# A nanobody against a Streptomyces EthD domain-containing protein

A phenylalanine on a helix of this Streptomyces EthD domain-containing protein offered a nonpolar foothold at a site that also held tyrosines and arginines.

Target sequence: MSEGDLVGESLYVRFQGTRRSPRGHFPGIFALANGLAREGRLSAEQYRFWRAGNDWYDAHYTNPSHVDPTVYDRDLNPGAVAWFKTSAVRLIERVDGYLELLAAHDVDCERVESTDPGKIIYEDDEQVVVVPWQSDSPRGMVRQPNGPEETPPA

Starting nanobody (VHH): QVQLQESGGGLVQAGGSLRLSCAASGSNISLYSMGWYRQAPGKQRELVAHSNSSGNTKYADSVKGRFTISRDNAKNTVYLQMNSLKPEDTAVYYCNANEGFFVDPGDLYWGQGTQVTVSS

Computed backbone of the complex, before any changes:
Amino acid sequence: MSEGDLVGESLYVRFQGTRRSPRGHFPGIFALANGLAREGRLSAEQYRFWRAGNDWYDAHYTNPSHVDPTVYDRDLNPGAVAWFKTSAVRLIERVDGYLELLAAHDVDCERVESTDPGKIIYEDDEQVVVVPWQSDSPRGMVRQPNGPEETPPA
Amino acid sequence: QVQLQESGGGLVQAGGSLRLSCAASGSNISLYSMGWYRQAPGKQRELVAHSNSSGNTKYADSVKGRFTISRDNAKNTVYLQMNSLKPEDTAVYYCNANEGFFVDPGDLYWGQGTQVTVSS
């Protein structure tokens, strides 16, 4: 926490729910949205957004499991989750539509930032996958319940 | 949640063909990105073919032009057509369903695998 002197250089961003899963982690925004689709809760317009959005992300960045199929293995990498690098502006800006979709269904989702979210087990130009440190929160984590007071760097 | 069962493996001579099937239950494959992976003894599991929920496909360089992934949403089944098989294609082949690209650990689903053995 107190080691924030390189915040702009190594800042990571994750959009996640506000309630822990049974496994103890906060589910990511895409997992939350996919859950609504699986439960049949999306309107026709919401479904078209969700389908097109997922297809766009699939076409525009690397799925870590395609490079390392063990990256999300529960035994080898317990609790592994992905974080955007703050430089991944094009990926981050498209999250807004997912936030609106979740809000329409009363699913809370927050933007969290961290300079040290966990042990990096996969990295590319736009993202990291980390195994969280053993604490309840990532190191350097900043939670913004009312989010709009400043815009993170692009 | 989604359960996957592979079939169609077996012993085949080099140059031959096999078609693997992956039958899904418990959820519709139209909601998933689907993939085939393989693992040879002593090697890491590797991606062979991927089909996103819109039907766009990607292939490992080692299988391009020989293998084809396809879907039949009505049968809730994904296929891997394997042509011009080589001994180095010998492996256990696994079907995978993925709920998205930024998945959490609980979003990956695997089948039990089906053995493919290519004799020279």
């Amino acid at each position: 926490m107190s080691e924030g002197d390189l915040v702009g250089e190594s800042l990571y961003v994750r959009f996640q729910g506000t309630r822990r899963s049974p496994r103890g982690h906060f589910p990511g925004i895409f997992a939350l949205a996919n859950g609504l689709a699986r439960e049949g809760r999306l309107s026709a317009e919401q479904y078209r957004f969700w389908r097109a959005g997922n297809d766009w992300y699939d076409a525009h960045y690397t799925n870590p499991s395609h490079v390392d199929p063990t990256v999300y293995d529960r035994d080898l990498n317990p609790g592994a989750v992905a974080w955007f690098k703050t430089s991944a502006v094009r990926l981050i800006e498209r999250v807004d539509g997912y936030l609106e979709l979740l809000a329409a269904h009363d699913v809370d989702c927050e933007r969290v930032e961290s300079t040290d979210p966990g042990k990096i087990i996969y990295e590319d130009d736009e993202q990291v996958v980390v195994v969280p440190w053993q604490s309840d929160s990532p190191r350097g984590m900043v939670r913004q319940p009312n989010g709009p007071e400043e815009t993170p760097p692009a | 949640q989604v359960q996957l069962q592979e079939s169609g493996g077996g012993l085949v001579q080099a140059g031959g063909s096999l078609r693997l099937s992956c039958a899904a239950s418990g959820s519709n494959i139209s909601l998933y990105s689907m993939g085939w992976y393989r693992q040879a003894p002593g090697k890491q599991r590797e991606l062979v073919a991927h089909s996103n929920s819109s039907g766009n496909t990607k292939y490992a360089d080692s299988v391009k032009g020989r293998f084809t992934i396809s879907r039949d949403n009505a049968k809730n089944t994904v296929y891997l057509q394997m042509n011009s098989l080589k001994p180095e294609d010998t492996a256990v082949y696994y079907c995978n369903a993925n709920e998205g690209f930024f998945v959490d650990p609980g979003d990956l689903y695997w089948g039990q695998g089906t053995q493919v053995t290519v004799s020279s």

All structures and binding outcomes here came from computation, not experiment. Numbering is sequential along each chain. Every replacement was made in the nanobody, and each mutant was compared with the current lead, initially the starting design.

## Leu31Ile + Pro105Ala

Leu31 in CDR1 lay against target Arg38 and Trp50, and Pro105 in CDR3 against target Gly79 and Ala80. Predicted affinity was essentially unchanged, and the starting design stayed. Ile31 kept both partners, while Ala105 touched Ala80 and formed a main-chain hydrogen bond with it, apparently an even exchange.

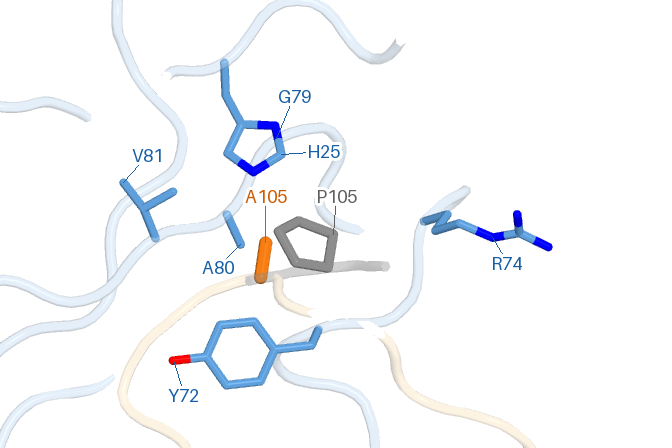
Pro105Ala near target Gly79 and Ala80, with the old side chain gray, the new one orange and target residues blue. Here and below, any dashes link polar atoms that lie close in one sampled model; the text counts only contacts that most of the models share.

## Phe101Tyr + Asp104Arg

In CDR3, Phe101 contacted target Phe30, Asn54, Tyr57 and Tyr61. Asp104 formed a salt bridge with target Arg14 and hydrogen bonds with His25 and Gly28. The pair decreased predicted affinity. Tyr101 retained only Asn54, and Arg104 placed a positive charge near Arg14. Repulsion and lost packing probably both contributed.

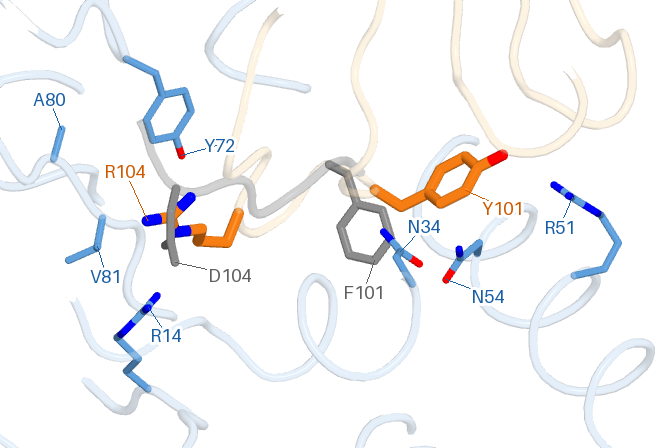
Phe101Tyr + Asp104Arg near target Arg14 and Asn54, with the old binder laid onto the new pose.

## Phe102Val + Asp104Gly

Phe102 rested on target Phe30, Tyr61, Ala82 and Phe84, while Asp104 held its polar network around target Arg14. Predicted affinity increased, and this mutant became the current lead. Val102 touched target Tyr72 and hydrogen-bonded through its backbone to Tyr61, whereas Gly104 made little contact. Since both aromatic packing and a salt bridge were given up, the smaller residues may have let the whole loop settle more comfortably.

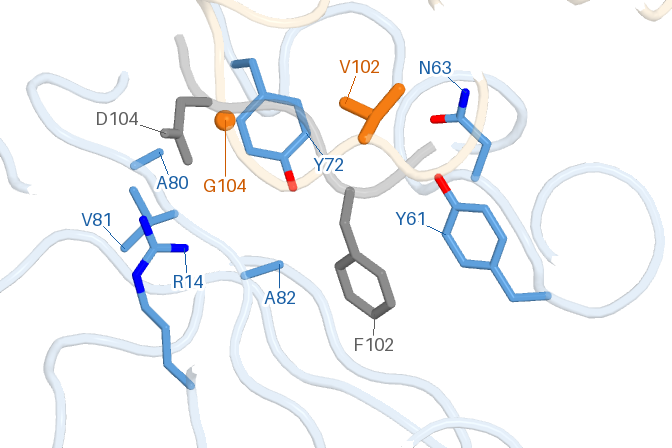
Phe102Val + Asp104Gly with target Arg14, Tyr61 and Tyr72.

## Gly104Tyr + Gly106Leu

Gly104 grazed target Tyr72 and Ala80, and Gly106 grazed target Arg23 and Arg74. A large decrease in predicted affinity followed. The mutant could not be placed reliably, so its contacts offered no explanation, although the loop may have needed glycine's small size or flexibility.

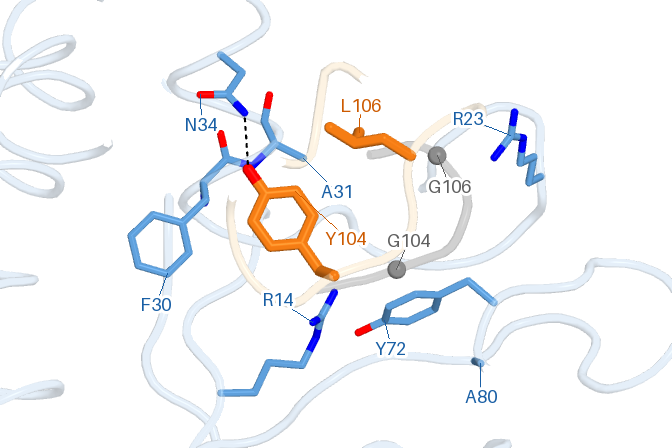
Gly104Tyr + Gly106Leu with target Arg14, Arg23 and Tyr72.

## Glu99Met + Phe101Ile

Glu99 in CDR3 lay on target Asn34 and Trp50 and formed a salt bridge with Arg38. Phe101 now sat among target Phe30, Tyr57, Tyr61 and Phe84. Predicted affinity increased, and both replacements were carried forward. Met99 packed against Asn34, Arg38 and Trp50, keeping backbone hydrogen bonds to target Arg51 and Asn54. Ile101 retained the aromatic partners except Phe84, which binder Val103 picked up. Aliphatic side chains seemed to suit these surfaces, though neither replacement was tested alone.

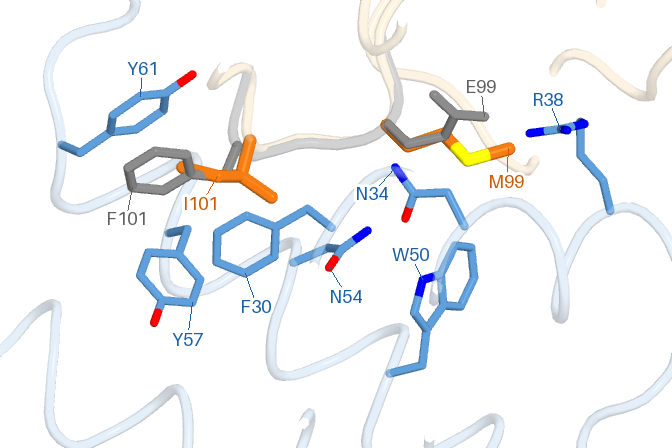
Glu99Met + Phe101Ile among target Phe30, Arg38, Trp50 and Tyr57.

## Ser33His + Tyr109Leu

Ser33 in CDR1 hydrogen-bonded to target Asp58, and Tyr109 in CDR3 skimmed target Arg38. Predicted affinity held about level, and neither replacement was kept. His33 lost the bond and Leu109 had no stable partner, but binder Ser27 gained contact with Arg38, perhaps in compensation.

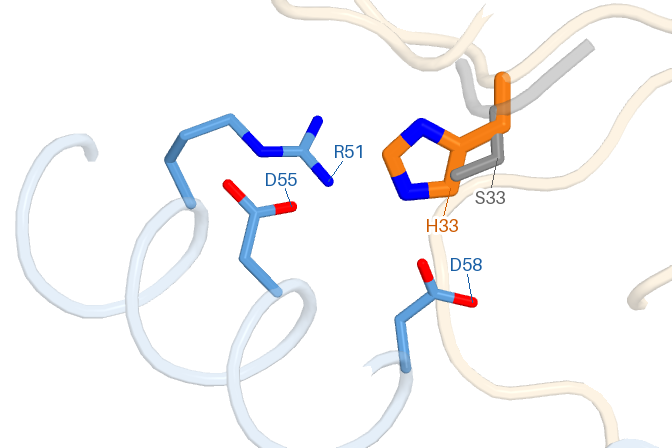
Ser33His beside target Arg51, Asp55 and Asp58.

## Ser30Asp + Val102Asn + Asp107Glu

Ser30 in CDR1 brushed target Arg51. Val102 contacted target Asn63 and Tyr72 and bonded to Tyr61, while Asp107 in CDR3 hydrogen-bonded to the backbone of target Ala31. Predicted affinity decreased sharply. Glu107 gained a salt bridge with target Arg38, but Asp30 found no steady partner and Asn102 made only glancing contact. Lost packing at 102, and lost hydrogen bonds to target Arg51 and Asp58, probably outweighed the new charge pair.

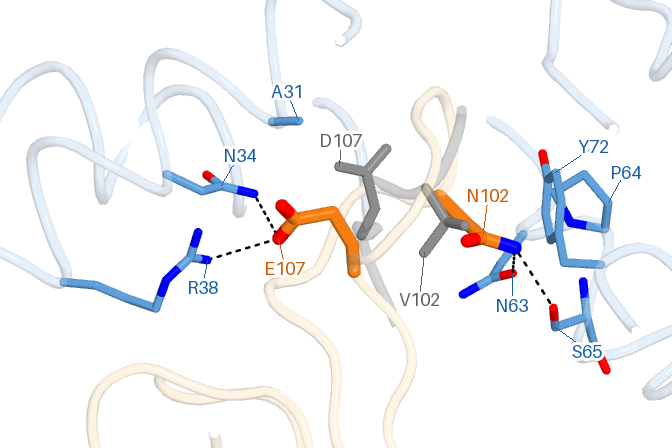
Val102Asn + Asp107Glu with target Ala31, Arg38, Asn63 and Tyr72.

## Ser53Lys + Val102Ile + Asp107Glu

Ser53 in CDR2 hydrogen-bonded to target Arg51 and Asp55; Val102 lay on target Asn63 and Tyr72, and Asp107 bonded to target Ala31. The result was a large decrease in predicted affinity. Lys53 kept Arg51 but lost Asp55, Ile102 packed on target Phe30 and Tyr61 instead, and Glu107 paired with target Arg38. Both Glu107 mutants lost the same bonds from binder Leu31, Ser33 and Met99, hinting at a shared displacement, though both also altered position 102.

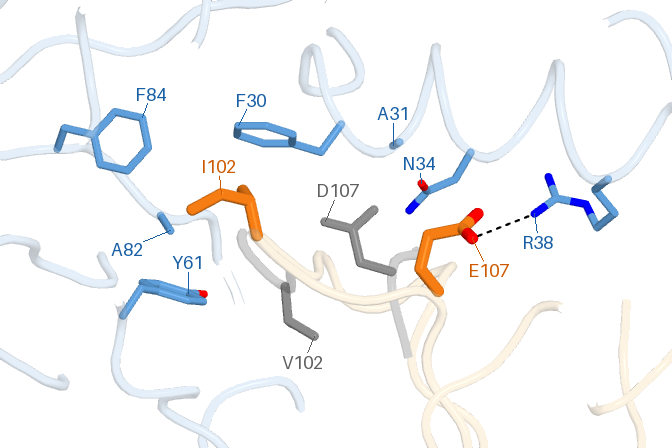
Val102Ile + Asp107Glu with target Phe30, Arg38 and Tyr61.

## Val102Ser + Val103Ala

Val102 touched target Asn63 and Tyr72. Val103 nestled against target Phe30, Ala82 and Phe84, its backbone bonded to Arg14 and Ala82. Predicted affinity decreased steeply. Both new residues made only faint contact, and their backbone bonds disappeared. The valines' nonpolar bulk may have held the main chain in position for bonding.

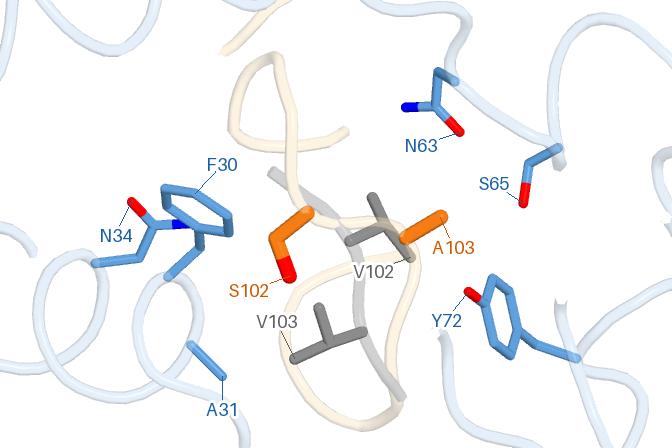
Val102Ser + Val103Ala near target Phe30, Asn63 and Tyr72, with the old binder laid onto the new pose.

## Ser33Asn + Val103Thr + Leu108Ile

Ser33 bonded to target Asp58, Val103 contacted target Phe30, Ala82 and Phe84, and Leu108 in CDR3 leaned on target Tyr72. Together the replacements increased predicted affinity, and all entered the current lead. Asn33 and Ile108 kept their predecessors' partners, and Thr103, similar in shape to valine, lost only Phe84. Binder Ile101 gained packing on target Asn54, as did Asp107 on target Ala31. A subtly better fit seemed likely, with no single replacement identifiable as the cause.

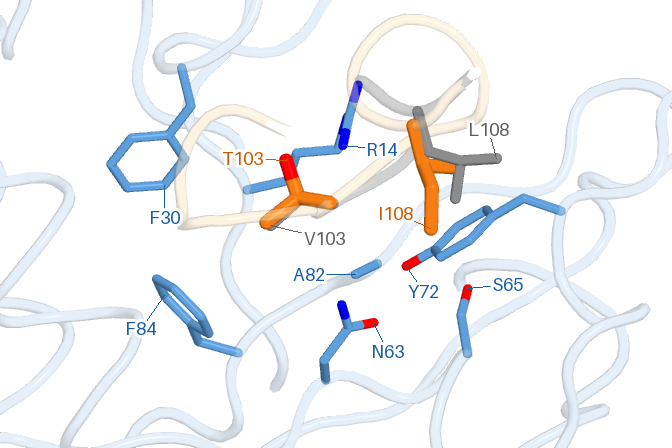
Val103Thr + Leu108Ile with target Arg14, Phe30, Tyr72 and Ala82.

## Val102Leu + Pro105Trp

Val102 engaged target Tyr61, Asn63 and Tyr72, while Pro105 now rested on target Tyr72 and Arg74. Predicted affinity decreased greatly. The pose shifted, with Trp105 against target Arg23, Arg74, Pro78 and Gly79. Leu102 touched target Phe30, which binder Ile101 lost, suggesting that the added bulk had unseated the loop.

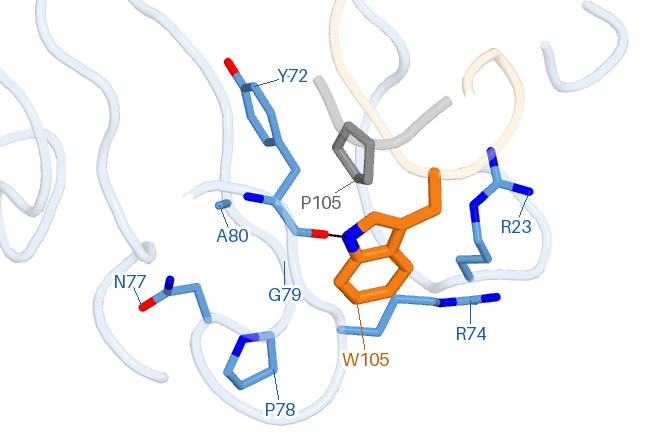
Pro105Trp near target Arg23, Arg74 and Pro78.

## Met99Glu + Gly104Asp

These replacements restored two starting residues. Met99 had covered target Asn34, Arg38 and Trp50, while Gly104 hardly touched the target. Predicted affinity showed a large decrease. Asp104 regained its salt bridge with target Arg14, but the pose moved and Glu99 had no lasting contact. That bridge may have favored a loop placement at odds with the other contacts.

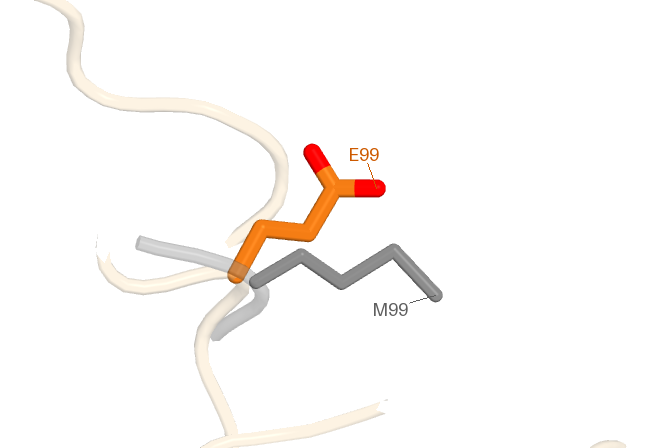
Met99Glu, with the old binder laid onto the new pose and no target residue close enough to draw.

## Ile101Pro + Gly106Asp

Ile101 contacted target Phe30, Asn54, Tyr57 and Tyr61, and Gly106 brushed target Arg74. Predicted affinity decreased. Pro101 kept the same partners, and Asp106 added a hydrogen bond to target Ser21 and a salt bridge with Arg23. However, binder Val102 lost its bond to Tyr61 and Ile108 left target Tyr72, possibly because the backbone had become more constrained.

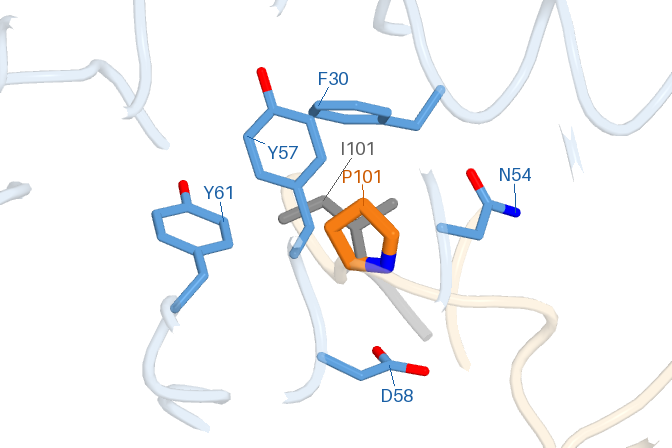
Ile101Pro among target Phe30, Asn54, Tyr57 and Tyr61.

## Tyr32Val + Asp107Val

Tyr32 in CDR1 lightly touched target Arg38, and Asp107 both packed against and bonded to target Ala31. This mutant's predicted affinity decreased sharply. Val32 had no steady contact, and the Val107 side chain could not hydrogen-bond to Ala31. That bond may have mattered, as may Tyr32's support of the nanobody's own loops.

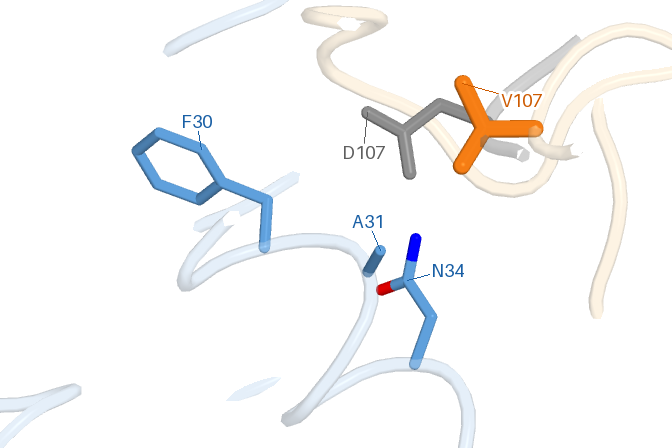
Asp107Val beside target Phe30, Ala31 and Asn34.

## Leu31Ile + Ile108Tyr

Leu31 lay against target Arg38, Tyr47 and Trp50, and Ile108 against target Tyr72. The pair caused a large decrease in predicted affinity. Tyr108 added a hydrogen bond to the Tyr72 backbone, but Ile31 lost its packing. Because Leu31Ile had been tolerated earlier, the cause probably lay in the bulkier Tyr108 or in the altered setting of the current lead.

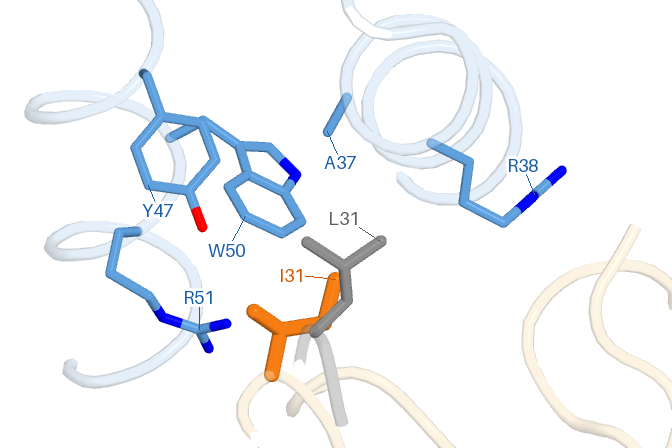
Leu31Ile near target Arg38, Tyr47 and Trp50.

## Met99Ser + Thr103Ile

Met99 spanned target Asn34, Arg38 and Trp50, and Thr103 sat on target Phe30 and Ala82. Predicted affinity decreased by a wide margin. Ile103 preserved threonine's contacts, whereas Ser99 hydrogen-bonded to Asn34 but lost methionine's packing. The shortening at 99 was therefore the likelier cause.

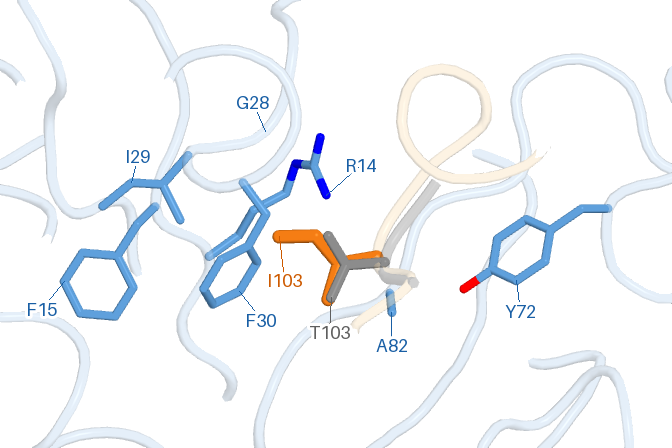
Thr103Ile with target Arg14, Phe30 and Ala82.

## Leu31Trp + Asp107Tyr

Leu31 touched target Arg38, Tyr47 and Trp50, while Asp107 bonded to target Ala31. A decrease in predicted affinity resulted. Trp31 exchanged Arg38 for target Ala37, and Tyr107 lay on target Ala31 and Asn34 without the hydrogen bond. Added aromatic surface apparently did not repay those losses.

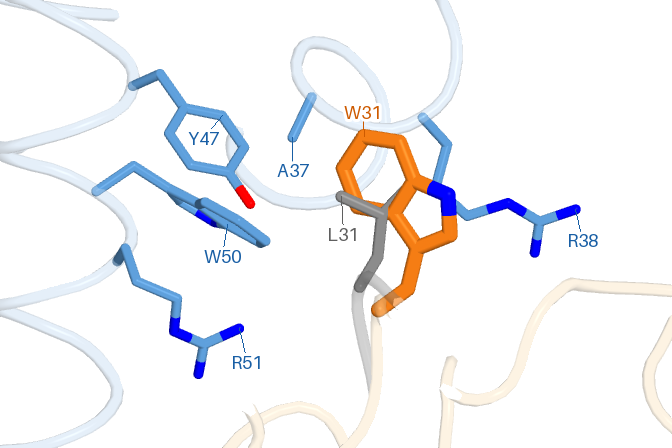
Leu31Trp beside target Ala37, Tyr47 and Trp50.

## What the predictions favored

The best design carried Ser33Asn + Glu99Met + Phe101Ile + Phe102Val + Val103Thr + Asp104Gly + Leu108Ile. Its predicted affinity was greatly increased over the start, and its interface was modelled with confidence.

Final sequence: QVQLQESGGGLVQAGGSLRLSCAASGSNISLYNMGWYRQAPGKQRELVAHSNSSGNTKYADSVKGRFTISRDNAKNTVYLQMNSLKPEDTAVYYCNANMGIVTGPGDIYWGQGTQVTVSS

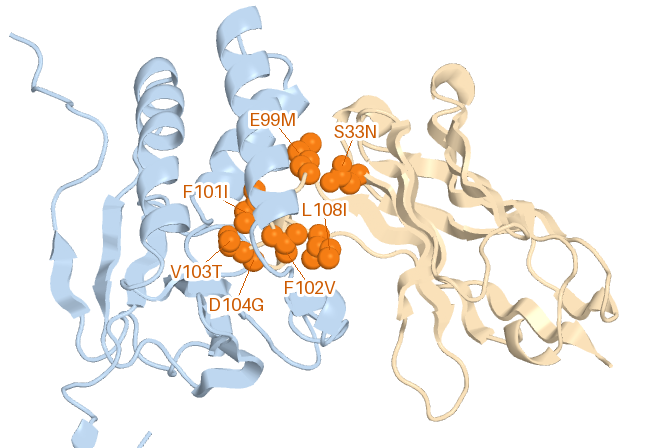
The final complex, with the target pale blue, the binder pale orange and side chains that differ from the start as orange spheres.

Replacements always came in groups, so preferences at single positions remained inferences. The predictions favored an interface carried mainly by CDR3, with a long nonpolar methionine at 99 across target Asn34, Arg38 and Trp50, and an aliphatic isoleucine at 101 among target Phe30, Tyr57 and Tyr61. They also favored compact, branched Val102 and Thr103, whose backbones bonded to target Tyr61, Arg14 and Ala82, and glycines at 104 and 106. Around this core, Pro105 and Ile108 covered target Tyr72, Leu31 lay on target Tyr47 and Trp50, and the short polar Asn33 and Asp107 bonded to target Asp58 and Ala31, respectively.

The predictions disfavored mutants that put bulky aromatics at 104, 105, 107 or 108, very small side chains at 99, 102 or 103, or any tested substitute in place of Val102 or Asp107. Mutants that gained salt bridges to the target's arginines consistently lost predicted affinity, so close packing and backbone hydrogen bonds appeared to be worth more here than added charge pairs.